# Design review of a nanobody against bacterial plastocyanin

The target is a bacterial plastocyanin, a member of the small copper-binding proteins known for electron transfer. The site is an acidic surface formed mainly by two separate stretches of its chain.

Target sequence: MKLTPLIAAAFLTAGAAMAAGTHDGGHGHDDGHMAGHGHADMMQVGRPGTPEEASRTIEITMRETSDGEMLFEPDDLSFEPGETVRLRIHNAGEVEHEFVMDTHDNNEEHRKLMQKFPEMEHDDPNAIRLAPGETGDIVWSFANTGAFQFACLIPGHMEAGMHGPIHVQSN

Starting nanobody (VHH) sequence: EVQLVESGGGLVQPGGSLRLSCVGSGRTIEDNAIGWYRQAPGQEPEFLARILIGGLPFYADSVKGRFTISRDLAKSTVYLQMDYLKPEDTAVYYCNARDYVTNLDAWGQGTQVTVSS

A model of the two together, with the target as the first chain:
């Protein structure tokens, strides 16, 4: 059974989703869903951006420690509302990891689903899964003020420490 | 409440083997990463191995190849199989349940392992 990546009923990005969340060799596998509220492409955590919109690049590293903990570096992220950035994510670890950004509640639901269905496909524009040594980019616009979360939702990884806050707020 | 009980320690000759058990209350073993640590007199605690909720094991370099962590969820138990034991493996061995989502950090009472000729 394929899990449909429902982000928000009001958001569907026609044709633009392939610019974000795709890494080298990525093969988009979209189940497209239409919300009944027009053409806004907005998740609570924001929307895919274009490289031309990005004001800066944020380098993020994923790895494991010698005692079996897992982490992102940096372990917190902060943005201004409406800021578009290039998130460059590198897996420096020895196992597969992912970077997923969403609300805490949505990530919690997703974490529980992954524990039940670990083979489920992850084909969302707000996420990227990377093999050891891989690097990939997400270009993202943080359009909405709020407190959000990035995490690895592969079973056991978030529980081993692999998560952090995203703060989107005016300074 | 999370409770962990270690067993299986004892006296063993150098080169011998021993299997430690860590029994968890309720769903402790299913719901948390479980680790093994040891502490010799006058020493800092040393991480040995951990098994994650998804079943992925991790080992400290000092014991890789000699120790194996495993679990039996039906028995609510995590095991540490220790092979080719040496006198320097003499310590009190503890299991630990840790979860950074819930901020759990629970420890057992410990079991003594003595390796002596």
């Amino acid at each position: 059974m394929k899990l449909t990546p429902l982000i928000a009923a009001a958001f569907l990005t026609a044709g633009a989703a392939m610019a974000a969340g795709t890494h080298d060799g990525g093969h988009g596998h979209d189940d497209g869903h239409m919300a009944g509220h027009g053409h806004a492409d907005m998740m609570q955590v924001g929307r895919p951006g274009t490289p031309e919109e990005a004001s800066r690049t944020i380098e993020i590293t994923m790895r494991e420690t010698s005692d079996g903990e897992m982490l992102f570096e940096p372990d917190d992220l902060s943005f201004e509302p409406g800021e578009t950035v290039r998130l460059r994510i590198h897996n420096a670890g020895e196992v597969e990891h992912e970077f997923v950004m969403d609300t805490h509640d949505n990530n919690e639901e997703h974490r529980k689903l992954m524990q039940k269905f670990p083979e489920m496909e992850h084909d969302d524009p707000n996420a990227i899964r990377l093999a050891p040594g891989e690097t990939g980019d997400i270009v993202w616009s943080f359009a909405n003020t709020g407190a959000f979360q990035f995490a690895c939702l592969i079973p056991g990884h978030m529980e081993a420490g692999m998560h952090g806050p995203i703060h989107v707020q005016s300074n | 409440e999370v409770q962990l009980v270690e067993s299986g320690g004892g006296l063993v000759q150098p080169g011998g083997s021993l299997r430690l058990s860590c029994v968890g209350s309720g769903r402790t073993i299913e719901d948390n990463a479980i680790g093994w640590y040891r502490q010799a007199p006058g020493q800092e605690p040393e991480f040995l191995a951990r098994i994650l909720i998804g079943g992925l094991p991790f080992y400290a370099d000092s014991v890789k190849g000699r120790f194996t962590i495993s679990r039996d969820l039906a028995k609510s138990t995590v095991y540490l199989q220790m092979d080719y034991l040496k006198p320097e493996d003499t310590a009190v061995y503890y299991c630990n349940a840790r979860d950074y989502v819930t901020n759990l950090d629970a420890w057992g009472q410990g079991t003594q392992v003595t390796v002596s000729s």

Residues are numbered sequentially along each chain, without an antibody numbering scheme. The first stretch of the target, E64 to M70, runs from a strand through a short loop into another strand, and meets binder residues F47, R50, L52, F58 and R98. The second, the helical M158 to A160 and the following G161, meets binder residues I53, D99 and V101, while binder Y100 spans both stretches. Every complex here is a computed model, and every outcome is a prediction drawn from those models rather than a measurement. Each design is compared with the parent sequence, meaning the best one up to that point.

Design 1. The edit is D to T at position 99 in CDR3, where the aspartate lies against target E159. It is predicted to be harmful and is dropped. The model finds no reliable placement for the binder, so contacts cannot explain the result, though threonine's branching next to the backbone may suit this loop poorly.

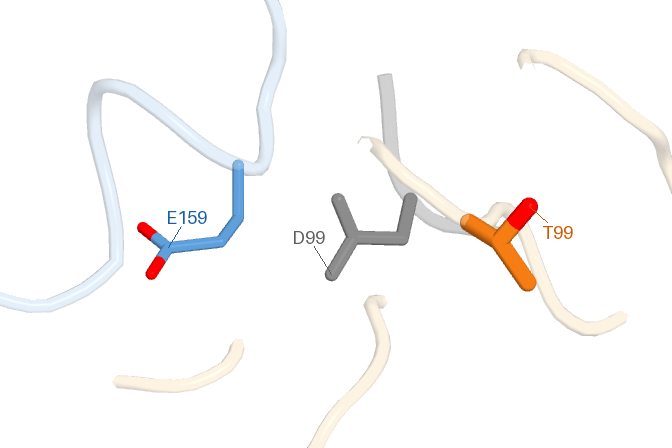
D to T at position 99 beside target E159, with the old side chain in gray, the new one in orange and the target in blue. Each close-up shows one of several predicted models, with close polar atoms joined by dashes; the text goes by what most predictions agree on, which may be fewer bonds.

Design 2. This design changes T to V at position 28, a CDR1 residue with no consistent target contact. The edit is predicted to be helpful and enters the parent sequence. Valine makes no consistent contact either, so the interface offers no direct explanation.

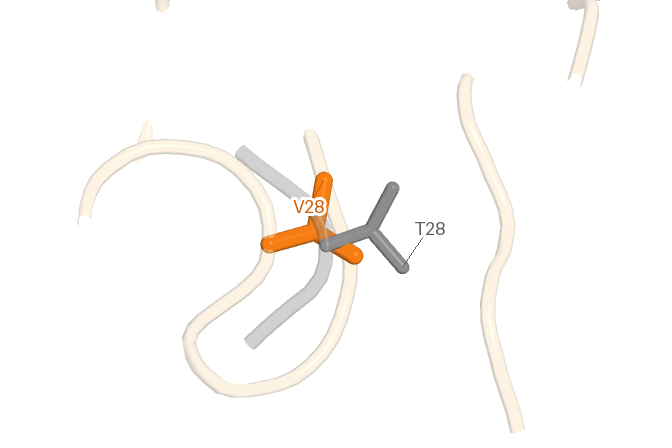
T to V at position 28, with no target residue near enough to show.

Design 3. Two edits come together, L to G at position 52 in CDR2 and Y to F at position 100 in CDR3. The leucine rests on target M70 and G156. The tyrosine lies against target E69 and E159 to G161, with a hydrogen bond to E69 and a backbone-to-backbone one with E159. The pair is predicted to be very harmful and is discarded. No dependable pose emerges. Losing the leucine's bulk or the tyrosine's hydroxyl could be responsible, but the effects cannot be separated.

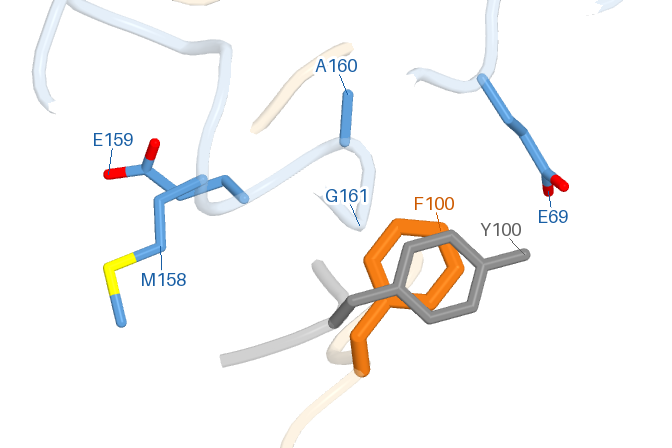
Y to F at position 100, overlaid on the parent's pose, with target E69 and M158 to G161.

Design 4. The edit is D to N at position 99, replacing the aspartate that touches target E159. Predicted to be very helpful, it is carried forward. Asparagine keeps that contact, while binder L52 loses its contact with target G156. The likely gain is relief of repulsion between two acids with little change in shape. Threonine also removed the charge, so shape appears to matter as well.

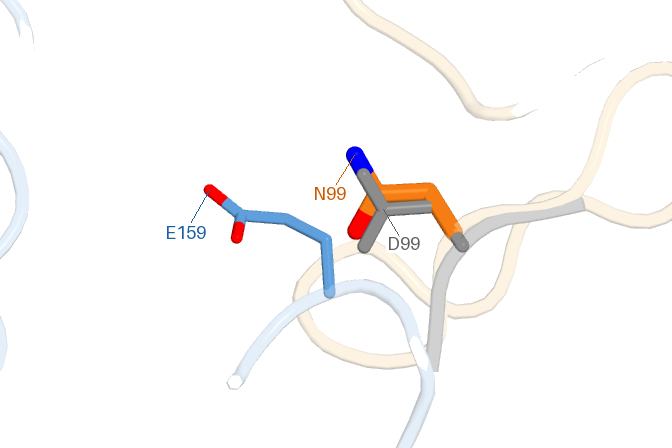
D to N at position 99 beside target E159, with the earlier binder overlaid on the new pose.

Design 5. In CDR2, F to Q at position 58 replaces a ring that lies across target E64, G68 and M70. This is predicted to be very harmful, and the parent sequence stands. The binder has no reliable pose, possibly because a flexible, polar side chain cannot supply the ring's flat surface.

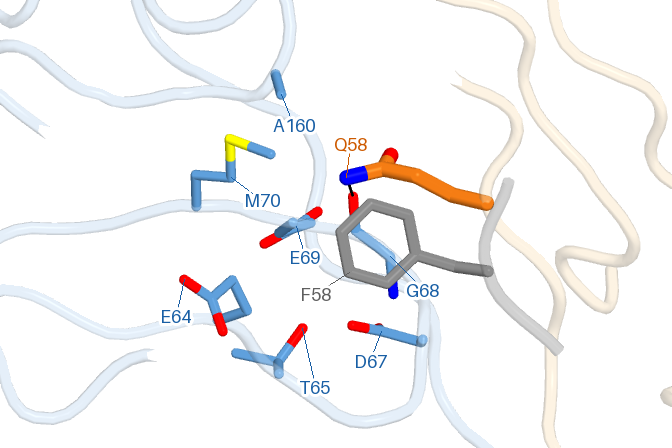
F to Q at position 58, near target residues including E64, G68 and M70.

Design 6. The edit F to R at position 58 exchanges the same ring over target E64, G68 and M70 for a positive side chain. It too is predicted to be very harmful and is dropped. The model cannot place the binder with confidence, which suggests that a charge complementary to the nearby acids is no substitute for aromatic packing.

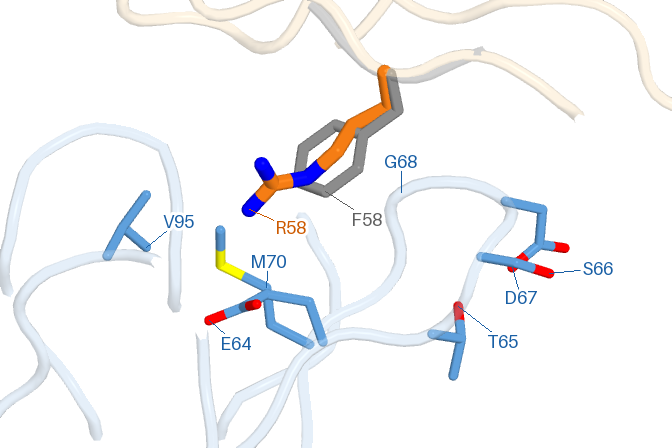
F to R at position 58, overlaid on the parent's pose, with target E64 to G68, M70 and V95.

Design 7. This design combines P to T at position 57 in CDR2 with N to R at position 103 in CDR3. Neither original residue holds a contact with the target. Together the edits are predicted to be helpful, and both join the parent sequence. The new residues make no lasting contacts that would explain this. Added positive charge near an acidic target, or a freer CDR2 backbone, may contribute, but neither edit can be credited alone.

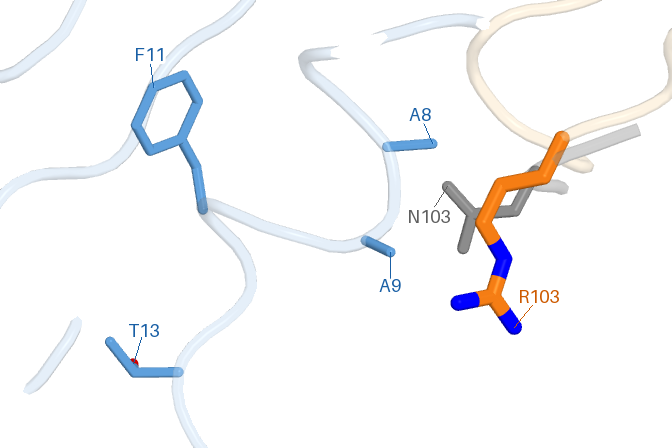
N to R at position 103, with target A8, A9, F11 and T13.

Design 8. The edit is R to G at position 50 in CDR2, where arginine hydrogen-bonds to the backbone of target D67 and leans on G68. The change is predicted to be very harmful, so arginine stays. Glycine keeps neither contact, and the binder probably loses an anchor on this turn of the target.

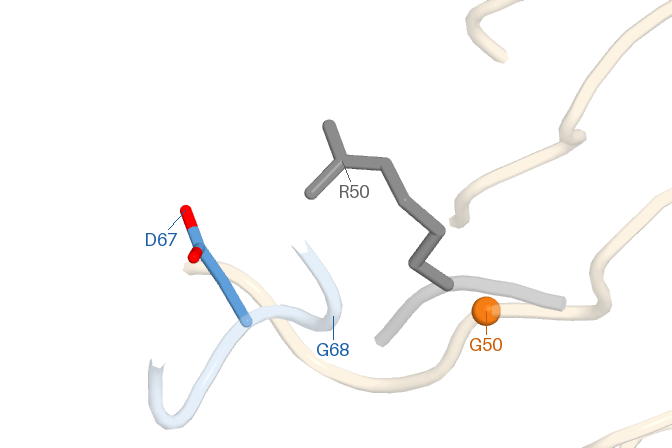
R to G at position 50, with target D67 and G68.

Design 9. Here the edit is L to M at position 52, whose leucine now touches target M70 and A160. Although chemically conservative, it is predicted to be very harmful and is not kept. Methionine retains only the A160 contact. Leucine's branched tip seems better shaped to bridge the two stretches of the site.

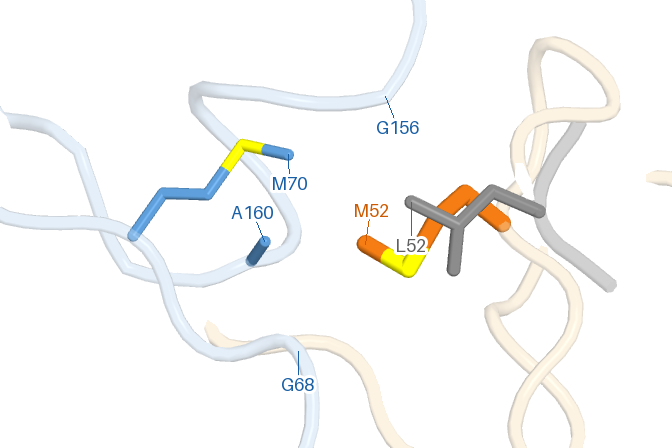
L to M at position 52, among target G68, M70, G156 and A160.

Design 10. The edits are L to Q at position 52 and V to M at position 101. The leucine contacts target M70 and A160, and the CDR3 valine contacts target R111, M158 and E159. The combination is predicted to be harmful and is set aside. Methionine keeps the valine's partners, whereas glutamine trades both nonpolar contacts for a hydrogen bond to the backbone of target G68. That trade is a plausible cause, though the longer side chain at 101 may share the blame.

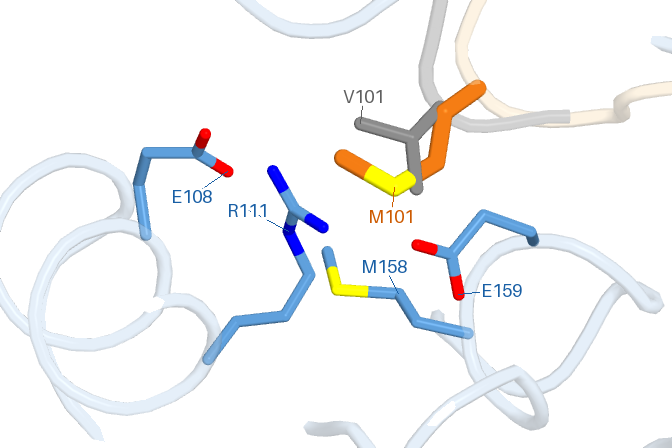
V to M at position 101, with target E108, R111, M158 and E159.

Design 11. The edit Y to Q at position 100 replaces the tyrosine that hydrogen-bonds to target E69, pairs its backbone with E159 and covers A160 and G161. It is predicted to be harmless but brings no gain, so tyrosine remains. Glutamine preserves both hydrogen bonds and the contacts with A160 and G161. It adds a hydrogen bond to the backbone of target A160 and another from its own backbone to target H163. These may offset the lost ring packing against E69 and E159.

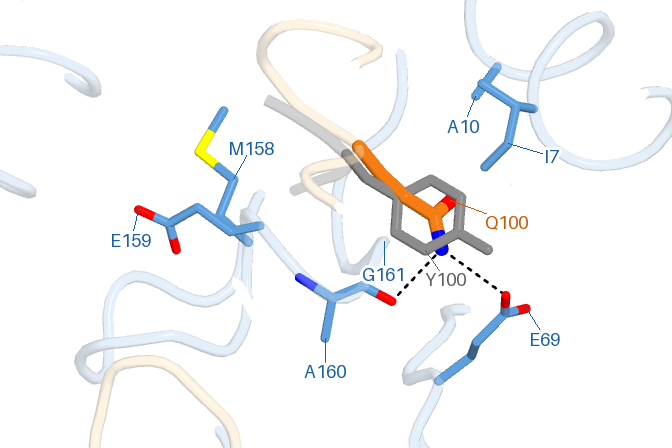
Y to Q at position 100, with target residues including E69 and M158 to G161.

Design 12. This design makes the edit N to S at position 99, where asparagine sits against target E159. The swap is predicted to be harmless, about level with the parent sequence, which is retained. Serine only grazes E159. Close packing here therefore seems less important than having a neutral residue without threonine's branching.

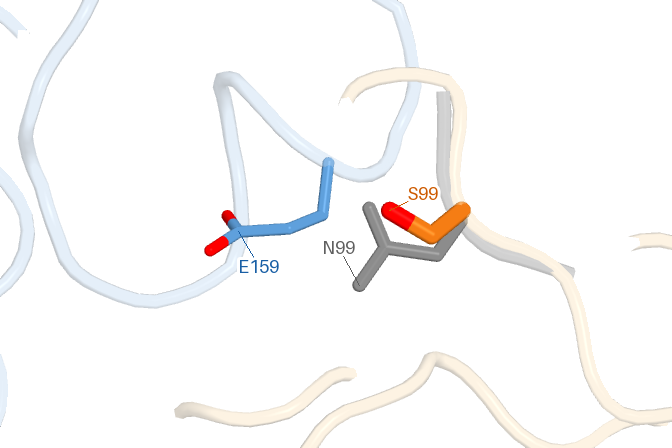
N to S at position 99, next to target E159.

Design 13. The edit is G to R at position 54, a CDR2 glycine that just brushes target P155 and G156. Arginine is predicted to be very harmful and is rejected. It reaches P155, but the binder shifts and its L52 comes away from target M70 and A160. There is probably too little room for a large side chain beside this target loop.

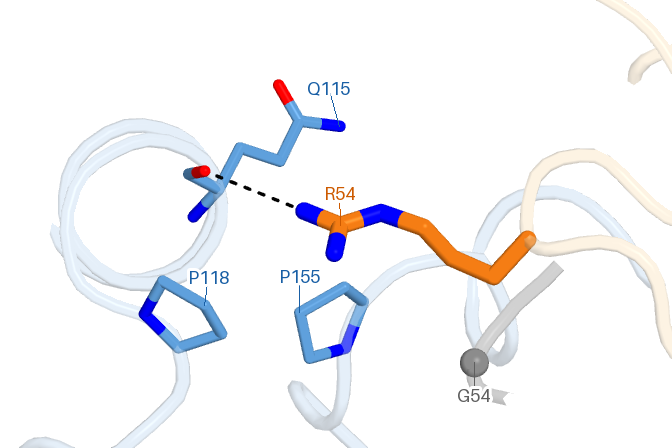
G to R at position 54, with target Q115, P118 and P155.

Design 14. The edit F to D at position 58 replaces the ring, which in this parent sequence rests on target E64 and G68. Predicted to be very harmful, it is discarded. No trustworthy pose results. As with glutamine and arginine, loss of the ring is the likely cause, and repulsion from target E64 and D67 may add to it.

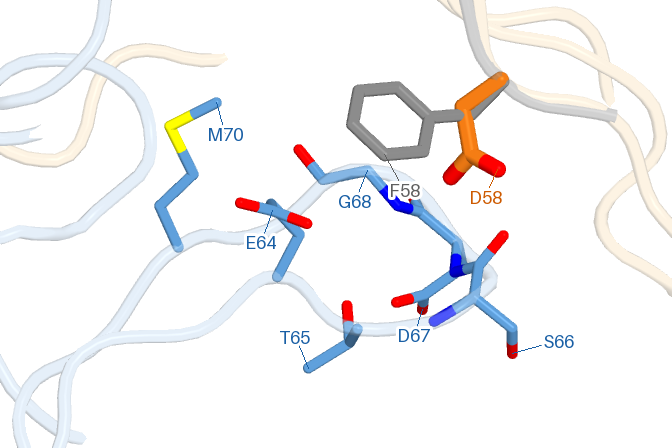
F to D at position 58, overlaid on the parent's pose, with target E64 to G68 and M70.

Design 15. This design pairs G to R at position 54 with D to N at position 105. The glycine lightly touches target P155 and G156, and the CDR3 aspartate has no regular target partner. The pair is predicted to be very harmful, and neither edit is kept. Arginine again meets P155, binder L52 again loses target M70 and A160, and the asparagine gains no lasting contact. Removing a negative charge apparently cannot make up for crowding at 54.

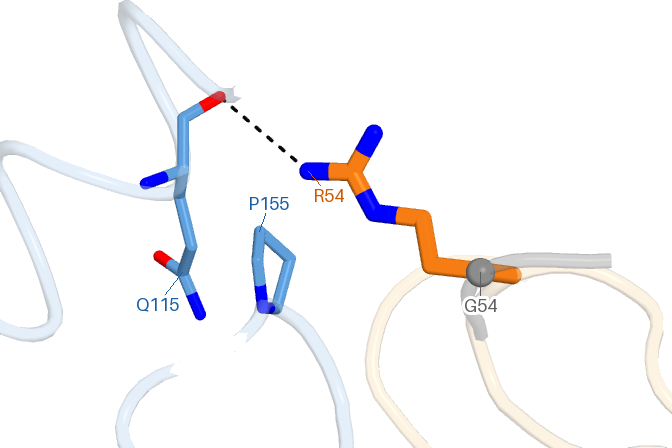
G to R at position 54, with target Q115 and P155.

Design 16. In CDR1, I to L at position 29 alters a residue with no persistent target contact. The edit is predicted to be harmless, with no advantage, and the parent sequence is unchanged. Leucine also stays out of the interface, which fits a neutral exchange of similar side chains.

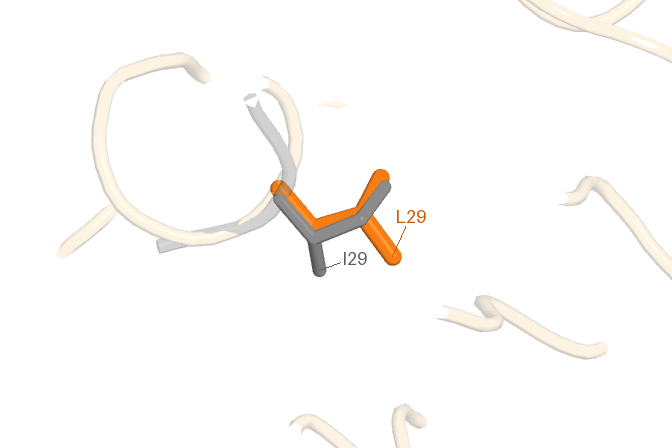
I to L at position 29, with no target residue close enough to appear.

Design 17. The edit is V to Y at position 101, where valine nestles against target R111, M158 and E159. It is predicted to be harmful, and valine stays. Tyrosine keeps M158, touches target H104 and H163 and hydrogen-bonds to H104, but loses R111 and E159. The ring may be too large for the valine's niche, and its new contacts do not appear to compensate.

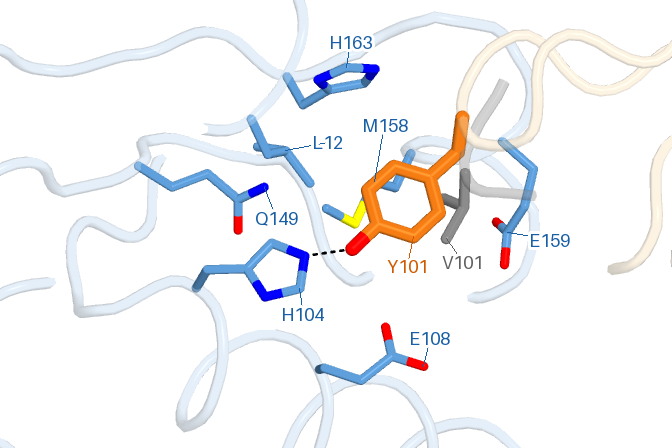
V to Y at position 101, with target residues including H104, M158, E159 and H163.

Design 18. This design changes L to V at position 56, a CDR2 leucine that rests on V95 in a target loop. The edit is predicted to be harmful and is left out. Valine hardly reaches target V95, so the leucine's extra length probably supplies useful hydrophobic contact.

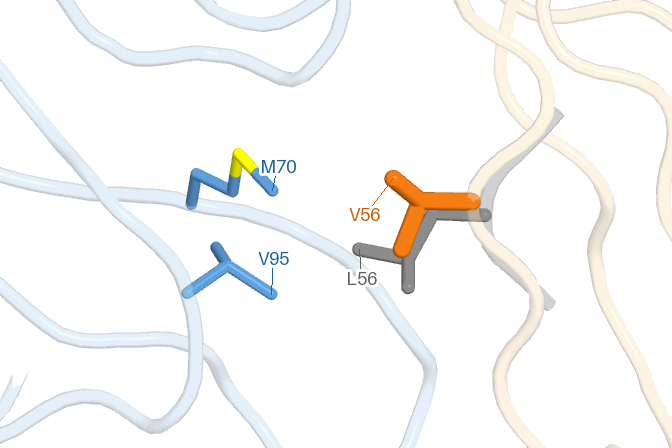
L to V at position 56, with target M70 and V95.

The best sequence overall is design 7, which is predicted to bind far better than the start and has a confidently modelled interface. It carries T to V at position 28, P to T at position 57, D to N at position 99 and N to R at position 103. Of these positions, only 99 consistently touches the target.

Final sequence: EVQLVESGGGLVQPGGSLRLSCVGSGRVIEDNAIGWYRQAPGQEPEFLARILIGGLTFYADSVKGRFTISRDLAKSTVYLQMDYLKPEDTAVYYCNARNYVTRLDAWGQGTQVTVSS

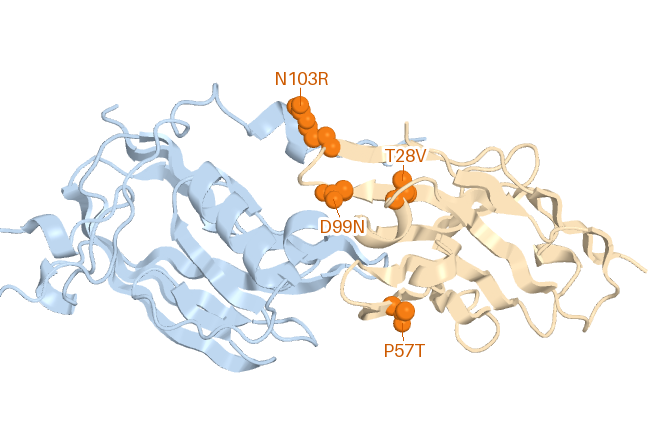
The final complex, with the target in pale blue, the binder in pale orange and the side chains that differ from the start as orange spheres.

Against this target, the predictions favor a closely fitted CDR2. That means arginine at 50 to bond to the backbone of target D67, leucine at 52 to bridge target M70 and A160, a hydrophobic side chain at 56 long enough to reach target V95, and phenylalanine at 58 over target E64 and G68. Glycine at 54 appears to leave room for this fit.

In CDR3, they favor neutral asparagine or serine at 99 beside target E159, tyrosine or glutamine at 100 to hydrogen-bond to target E69, and compact valine at 101 against target R111, M158 and E159. The models also retain binder F47 on target D67, binder I53 on target E159 and a salt bridge from binder R98 to target E69, although no edit tests these.

The predictions disfavor aspartate or threonine at 99, a bulky residue at 54 or 101, removal of the arginine at 50 or the ring at 58, and reshaping the leucine at 52 or 56. Acidic as the site is, they do not favor adding positive charge where it costs the binder its packing.